How does a binder grip a surface where greasy and polar groups sit side by side? This site on BrxC, a monothiol bacilliredoxin from Bacillus subtilis, presents a proline and an isoleucine near glutamine, histidine and glutamate, bordered by loops bearing serine and threonine. The binder is a nanobody, numbered sequentially along its chain. Every structure and binding outcome here is a computer prediction, not a measurement.

The target sequence: MAKQLIQSEEEFKRIAEQEGVFVFLKHSTTCPISQAAFHEFDAFANQHEDVPAYYLQVQEARPLSNFIAETYGVKHESPQIFIIQNGEVKWHTSHSQITEAAIEQHLS

The starting nanobody: QVQLVESGGGLVQAGGSLRLSCAASGFTGPAYYMGWYRQAPGKQRELVAAIFGETDEHYADFVKGRFTISRGNAKNTVYLQMNSLSVEDTAVYYCATVPLGGSGGSYYEYWGQGTQVTVSS

Predicted starting complex, target first:
């Protein structure tokens, strides 16, 4: 499945209600480390088309970014990735720890 | 020590072209990421173009096909070919790199000092 940009709380609320596993990335377009993380995330999404993959752009969606931090009780970071399984955070990490291999490792 | 050296900026009339160069040194092997950013006075620094590996290119929407990022024959050199320049492209242009590595989240981004591009009408 191709990665999907989300921009609003309404979009995220529908995604967060789904069962199974999904991943989402907080991406900052002004930061080289976030561009590197985005590249790793995109590689993951292309290799794992059966896993829904979403991202937001922090500068364009700060209210949504803040809502996510409140919803899961995880301090905002950028870049930051979450694996959500059955409505709960299975794993999250930030910055240069975001790699295709790390996402794959914590998915299973 | 990682060092980035930009060159190729200057004054150009609207509609003209410039080619920026960036050479990165001080690490072994190819850079994982090289990119061009720009910052106009009073604005946030913004991505212009990035390249991963040899051919995986990404461009900001405002580029609209006018700019091309490419790697040079030297391992850690990138170019930005800028065509059809307009006054809105006036900014300091920065090269940035993220070298290969990062076990345990330990790799860093590095920036050059910037090169001024000024587009006059």
């Amino acid at each position: 499945m191709a990665k999907q940009l989300i921009q609003s709380e309404e979009e995220f609320k529908r995604i967060a209600e789904q069962e199974g596993v999904f991943v989402f990335l907080k991406h900052s377009t002004t930061c080289p480390i976030s561009q590197a993380a985005f590249h790793e995330f995109d590689a993951f999404a292309n290799q794992h088309e059966d896993v829904p993959a979403y991202y937001l752009q922090v500068q364009e969606a700060r209210p949504l970014s803040n809502f996510i931090a409140e919803t899961y009780g995880v301090k905002h970071e950028s870049p930051q990735i979450f694996i959500i399984q059955n409505g709960e955070v299975k794993w999250h990490t930030s910055h240069s720890q975001i790699t295709e291999a790390a996402i794959e490792q914590h998915l299973s | 020590q990682v060092q980035l050296v930009e060159s190729g900026g200057g004054l150009v009339q609207a509609g003209g072209s410039l080619r920026l160069s960036c050479a990165a040194s001080g690490f072994t092997g190819p850079a994982y990421y090289m990119g061009w950013y720009r910052q106009a006075p009073g604005k946030q620094r913004e991505l212009v173009a990035a390249i991963f590996g040899e051919t995986d290119e990404h461009y900001a929407d405002f580029v609209k096909g006018r700019f091309t990022i490419s790697r040079g024959n030297a391992k850690n050199t990138v170019y930005l070919q800028m065509n059809s320049l307009s006054v809105e492209d006036t900014a300091v242009y920065y090269c940035a790199t993220v070298p290969l590595g990062g076990s345990g989240g330990s790799y860093y981004e590095y920036w050059g000092q910037g090169t001024q591009v000024t587009v006059s009408s």

At the start, the binder's Y33, Y37, A96, V98, E109 and W111 surround target P32. Binder Y32 hydrogen-bonds to target H39 and E40, while binder F52 lies against target Q35, A36 and H39. Each mutant is made from the working design, the best so far, and compared with it.

The first mutant carries G104T, G105S and Y107L in CDR3. Both glycines graze the target loop around Q97, and the tyrosine rests on target S96. Would this be a stronger or a weaker candidate for binding? Neither; it is predicted to be about equivalent. The threonine settles against target Q97, the serine finds no steady partner, and the leucine takes over the tyrosine's contact. The starting design stays.

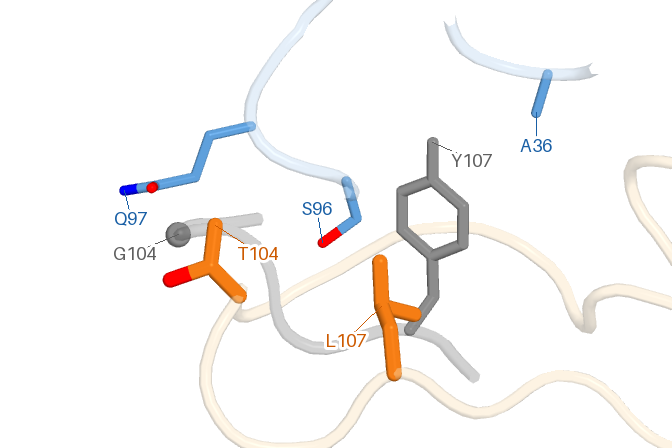
Y107L and G104T near target A36, S96 and Q97, with old side chains gray, new ones orange and target residues blue. Dashes in these pictures mark polar contacts in a single prediction; the discussion ignores those that don't recur across predictions.

Next come P99I, L100R and E109S in CDR3. Of the old residues, only E109 steadily touches the target, contacting its P32 and I33 and hydrogen-bonding to the I33 backbone. Are these replacements deleterious? No; they are predicted to be highly advantageous, and all enter the working design. R100 forms a salt bridge with target E40, S109 lies against target I33, and I99 has no steady contact. The charge pair may help, as may removing a carboxylate from a hydrophobic patch, but their shares cannot be separated.

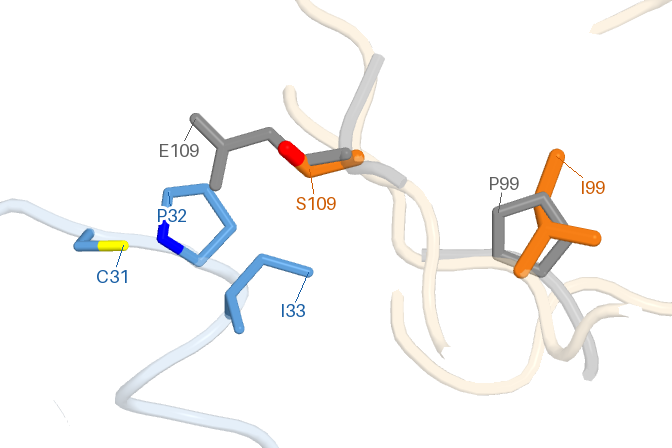
E109S and P99I with target C31, P32 and I33.

H58D alters a CDR2 residue without a steady partner, R100K changes the salt-bridging arginine, and S109A removes a hydroxyl beside target I33. How would you characterise the effect? Probably unfavourable: modelled binding appears to suffer, and the mutant is dropped. D58 hydrogen-bonds to target Q35 and A109 touches target P32 and I33, but the shorter lysine makes no salt bridge, and binder Y32 loses its bond to target H39.

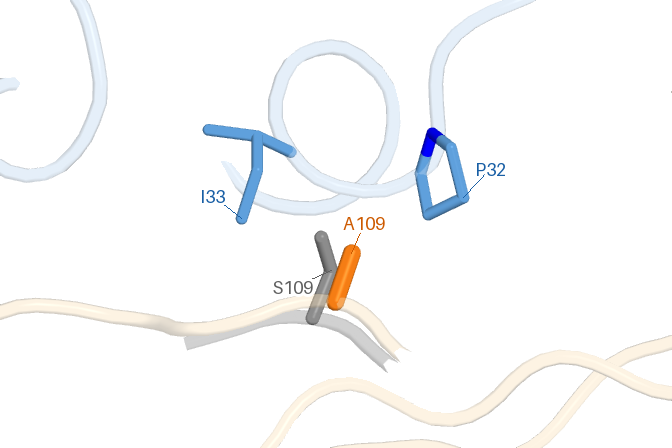
S109A beside target P32 and I33.

E54N, T55G and E57I replace CDR2 residues that have no lasting target contact. Does this mutant hold on as well as before? No, it is predicted to hold less well, and is set aside. N54 only brushes target H39, while binder F52 leaves target Q35 and A36. Glycine's flexibility might unsettle the loop.

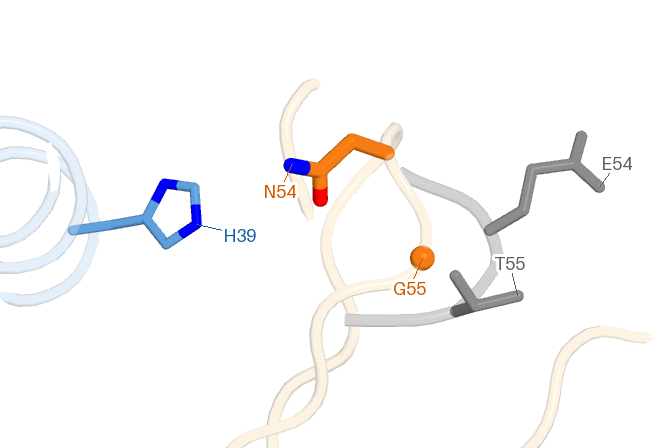
E54N and T55G near target H39, with the old binder laid onto the new pose.

Now take D56I, R100K and Y107F. The aspartate hydrogen-bonds to target H39, both arginine and tyrosine engage target E40, and the tyrosine also touches target S96 and T99. Stronger or weaker? Slightly weaker in the prediction, so the working design stands. I56 rests on target H39 and F107 on target A36, E40 and S96, but all three positions lose their polar bonds. Packing apparently falls just short of compensating.

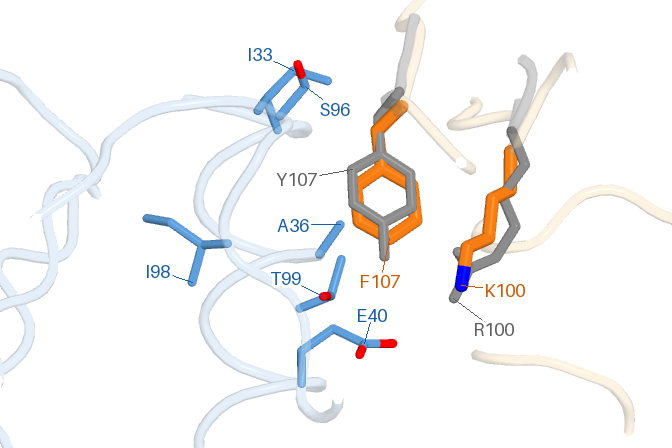
Y107F and R100K with target I33, A36, E40, S96 and T99.

I99V, Y108S and S109A shrink three CDR3 side chains. I99 has no steady partner, Y108 grazes target I33, and S109 sits against it. Is the trimming deleterious? Yes, by computation, and it is discarded. A109 touches target P32 and I33, but binder R100 loses its salt bridge and binder F52 some packing. Residues with little contact may still help position their neighbours.

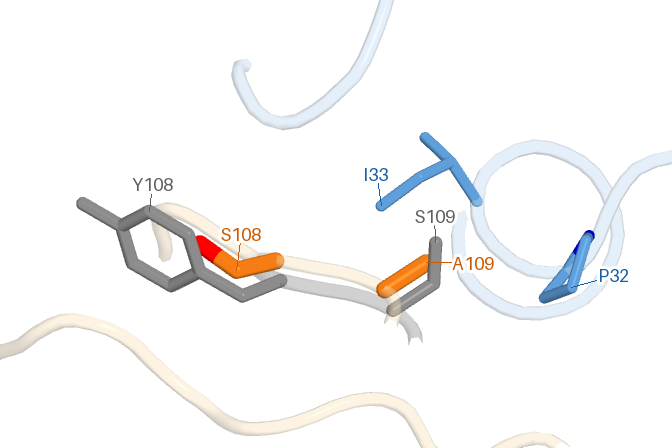
S109A and Y108S beside target P32 and I33.

H58D returns with S106E and Y107L. H58 is unengaged, S106 hydrogen-bonds to target Q97, and Y107 bonds to target E40 while touching target S96 and T99. What is the effect? Slightly favourable: predicted binding improves, and all three are kept. D58 hydrogen-bonds to target Q35 and H39, L107 lies against target I33 and S96, and E106 skims that serine. Binder Y33 also bonds to the backbone of target P32. These gains plausibly just outweigh the bonds surrendered.

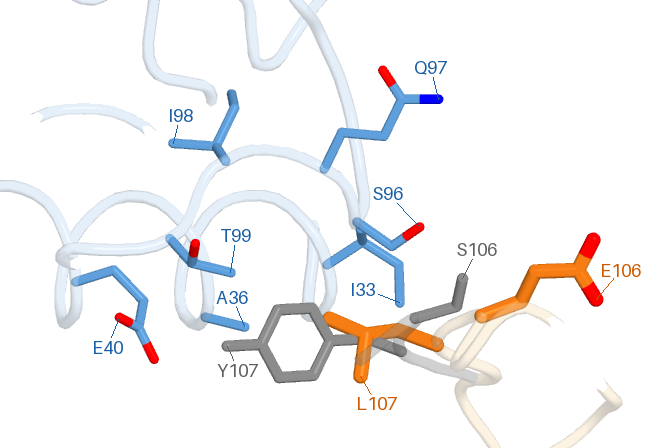
Y107L and S106E with target I33, E40, S96, Q97 and T99.

E54D and E57I in CDR2 join G101D in CDR3, all at positions without steady target contact. Does the nanobody still hold on as well? Yes, and even better according to the prediction, so this becomes the working design. None of the new side chains engages the target, although binder E106 gains a hydrogen bond to target S96. The contacts do little to explain this improvement.

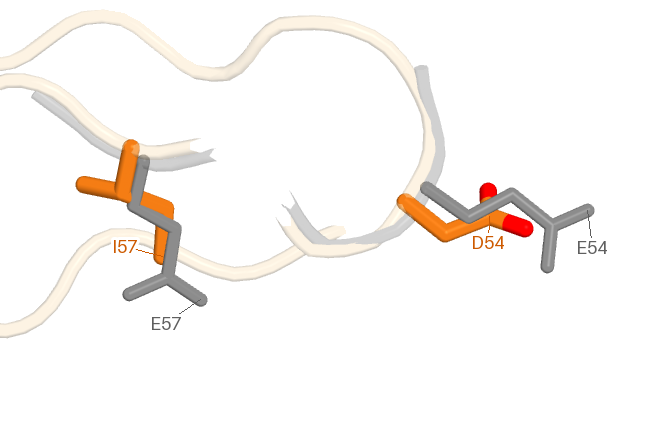
E54D and E57I, with no target residue close enough to draw.

Consider D58H, L107Q and S109I. The aspartate bonds to target Q35 and H39, the leucine touches target I33 and S96, and the serine meets target P32 and I33. Is this a stronger or a weaker candidate? Far weaker, as computed, and it is rejected. No reliable bound arrangement emerges, so new contacts cannot be read. Lost hydrogen bonds, a polar group beside target I33 and crowding at binder position 109 are all possible causes.

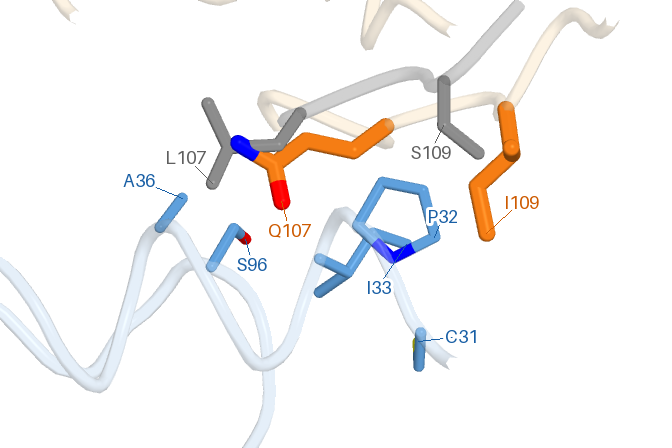
L107Q and S109I with target P32, I33, A36 and S96.

A31P and Y33F in CDR1 accompany Y108S. A31 has no steady partner and Y108 brushes target I33, whereas Y33 covers target P32, Q35 and A36 and bonds to the proline's backbone. Is this combination deleterious? Yes, in the model, so it is not kept. F33 preserves the packing but lacks the hydroxyl for that bond, a likely cost. Binder Y32 also loses its bond to target E40, and neither P31 nor S108 holds the target.

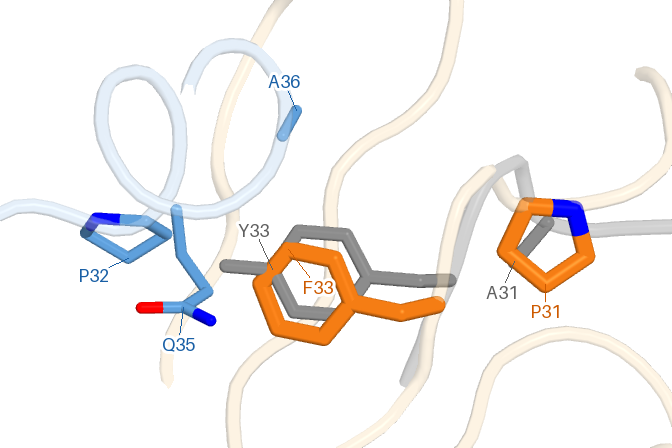
Y33F and A31P with target P32, Q35 and A36.

G29E puts a charge at an unengaged CDR1 position, alongside R100K and S109A. By now R100 only grazes target S96 and T99, while S109 touches target P32 and I33. How does binding respond? Very unfavourably: predicted binding suffers greatly, and the working design stays. K100 actually forms a salt bridge with target E40, so that pairing does not ensure success. E29 finds no partner, A109 keeps only target I33, and binder L47 loses its backbone bond to target T29. The size of the drop remains unexplained.

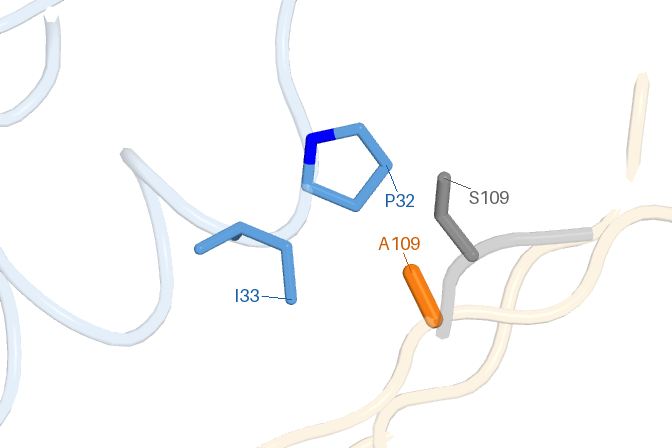
S109A against target P32 and I33.

D56S and D58R replace both aspartates that bond to target H39, while G105Y enlarges a residue skimming target S96. Does this mutant hold on as well? No, it is expected to hold far less well, and is dropped. R58 keeps the bond to target Q35 and reaches target F38, but neither it nor S56 bonds to the histidine. Y105 adds no firm contact. Carboxylates accept hydrogen bonds well, which may be why target H39 suits them.

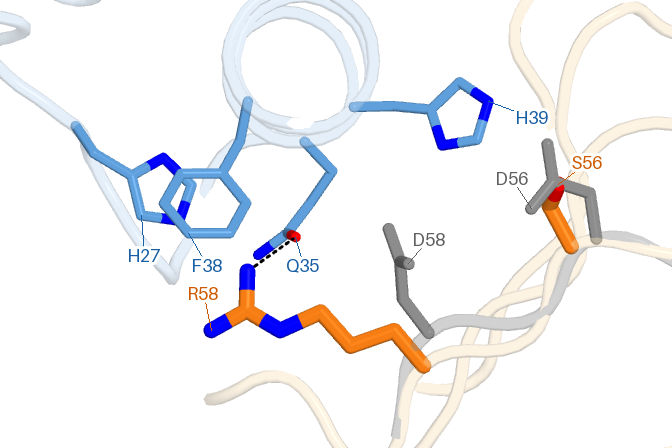
D58R and D56S with target H27, Q35, F38 and H39.

Y33M replaces the tyrosine bonded to target P32, F52H changes the ring on target A36 and H39, and S109F adds bulk beside target P32 and I33. Stronger or weaker? Weaker, the prediction suggests, so nothing carries forward. M33 and F109 keep their predecessors' packing partners, and H52 meets target Q35 and H39. Methionine cannot supply the tyrosine's hydrogen bond, however, and binder D56 loses its bond to target H39; either loss could matter.

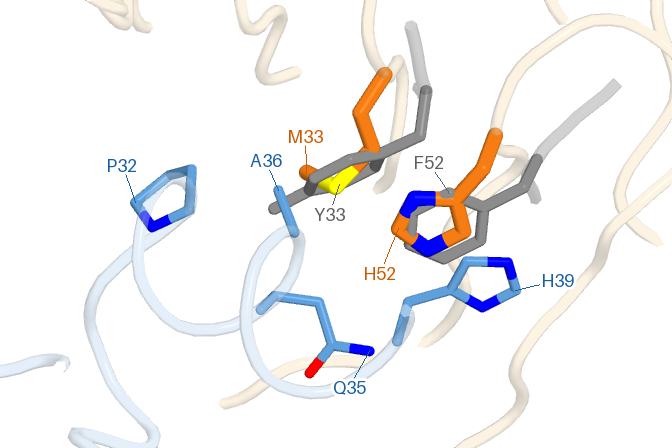
Y33M and F52H with target P32, Q35, A36 and H39.

L107F, Y108S and S109A alter consecutive residues around target I33, which the leucine and serine contact and the tyrosine merely brushes. Are they deleterious? Yes, modelled binding weakens, and they are left behind. F107 adds contact with target A36 and a backbone bond to target S96, and binder R100 regains its salt bridge. Yet binder D58 loses its bond to target H39, so the larger ring may shift the fit elsewhere.

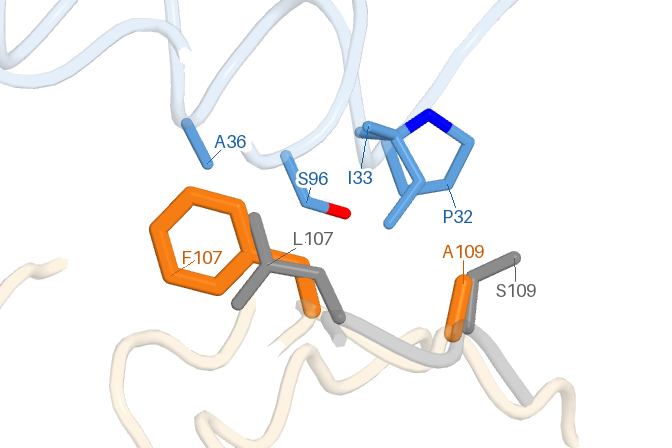
L107F and S109A with target P32, I33, A36 and S96.

Suppose the same Y108S and S109A come instead with A31P, at the unengaged CDR1 position. What is the effect now? Neutral: predicted binding is essentially unaltered, and the working design remains. Contacts at these positions are unchanged. This tolerance points toward L107F in the preceding mutant, and Y33F earlier, as the likelier liabilities, though neither is tested alone.

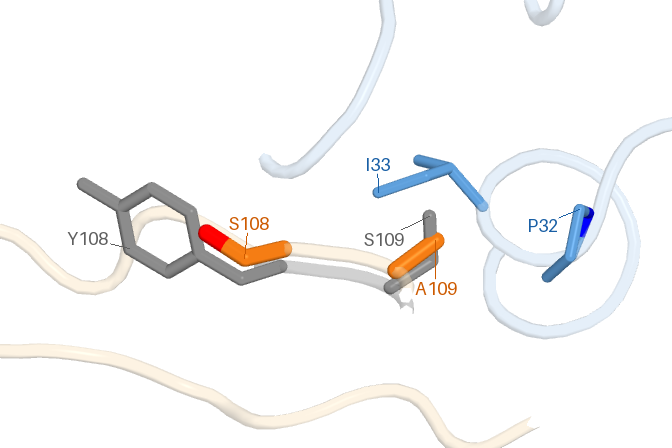
S109A and Y108S near target P32 and I33.

Y33M, D56I and E106A replace residues that hydrogen-bond to target P32, H39 and S96, respectively. Does the mutant hold on as well as before? No, its computed hold is weaker, and it is rejected. M33 still touches target P32 and Q35, and I56 target H39, but A106 disengages. All three bonds vanish, as does that between binder D58 and target H39. Nonpolar contact again seems an incomplete substitute.

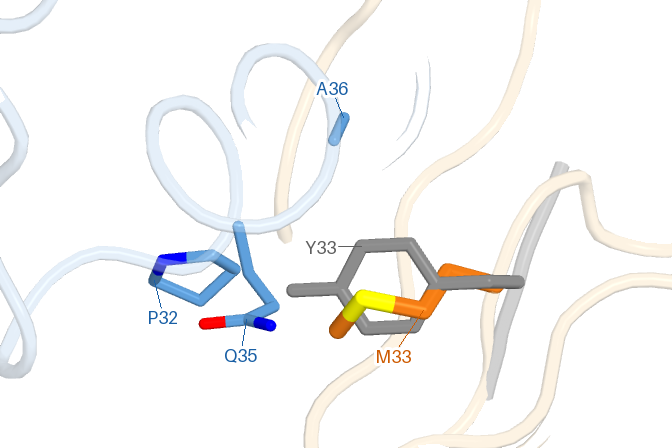
Y33M with target P32, Q35 and A36.

The best design overall carries E54D, E57I, H58D, P99I, L100R, G101D, S106E, Y107L and E109S. It is predicted to bind far better than the start, with a confidently modelled interface.

Its sequence: QVQLVESGGGLVQAGGSLRLSCAASGFTGPAYYMGWYRQAPGKQRELVAAIFGDTDIDYADFVKGRFTISRGNAKNTVYLQMNSLSVEDTAVYYCATVIRDGSGGELYSYWGQGTQVTVSS

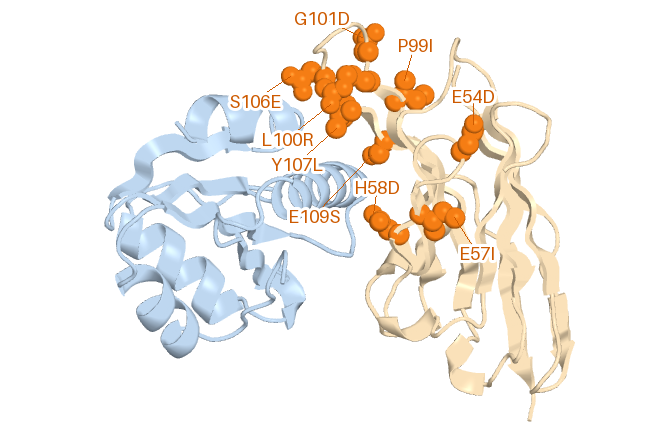
The final complex, with the target pale blue, the binder pale orange and side chains differing from the start as orange spheres.

The predictions favour a binder that covers target P32 and I33 with aromatic and aliphatic side chains, here Y33, Y37, V98, L107 and W111, beside a small, uncharged residue at binder position 109. Around this core they favour hydrogen bonds: binder Y33 to the backbone of target P32, binder Y32 to target E40, binder D56 and D58 to target H39, and binder E106 to target S96. Arginine seems preferable to lysine at binder position 100, even without a lasting salt bridge.

Because the replacements come in groups, each preference is an inference. On that basis, avoid removing the hydroxyl of binder Y33, giving up the aspartates facing target H39, or placing a bulky or charged residue at binder position 109.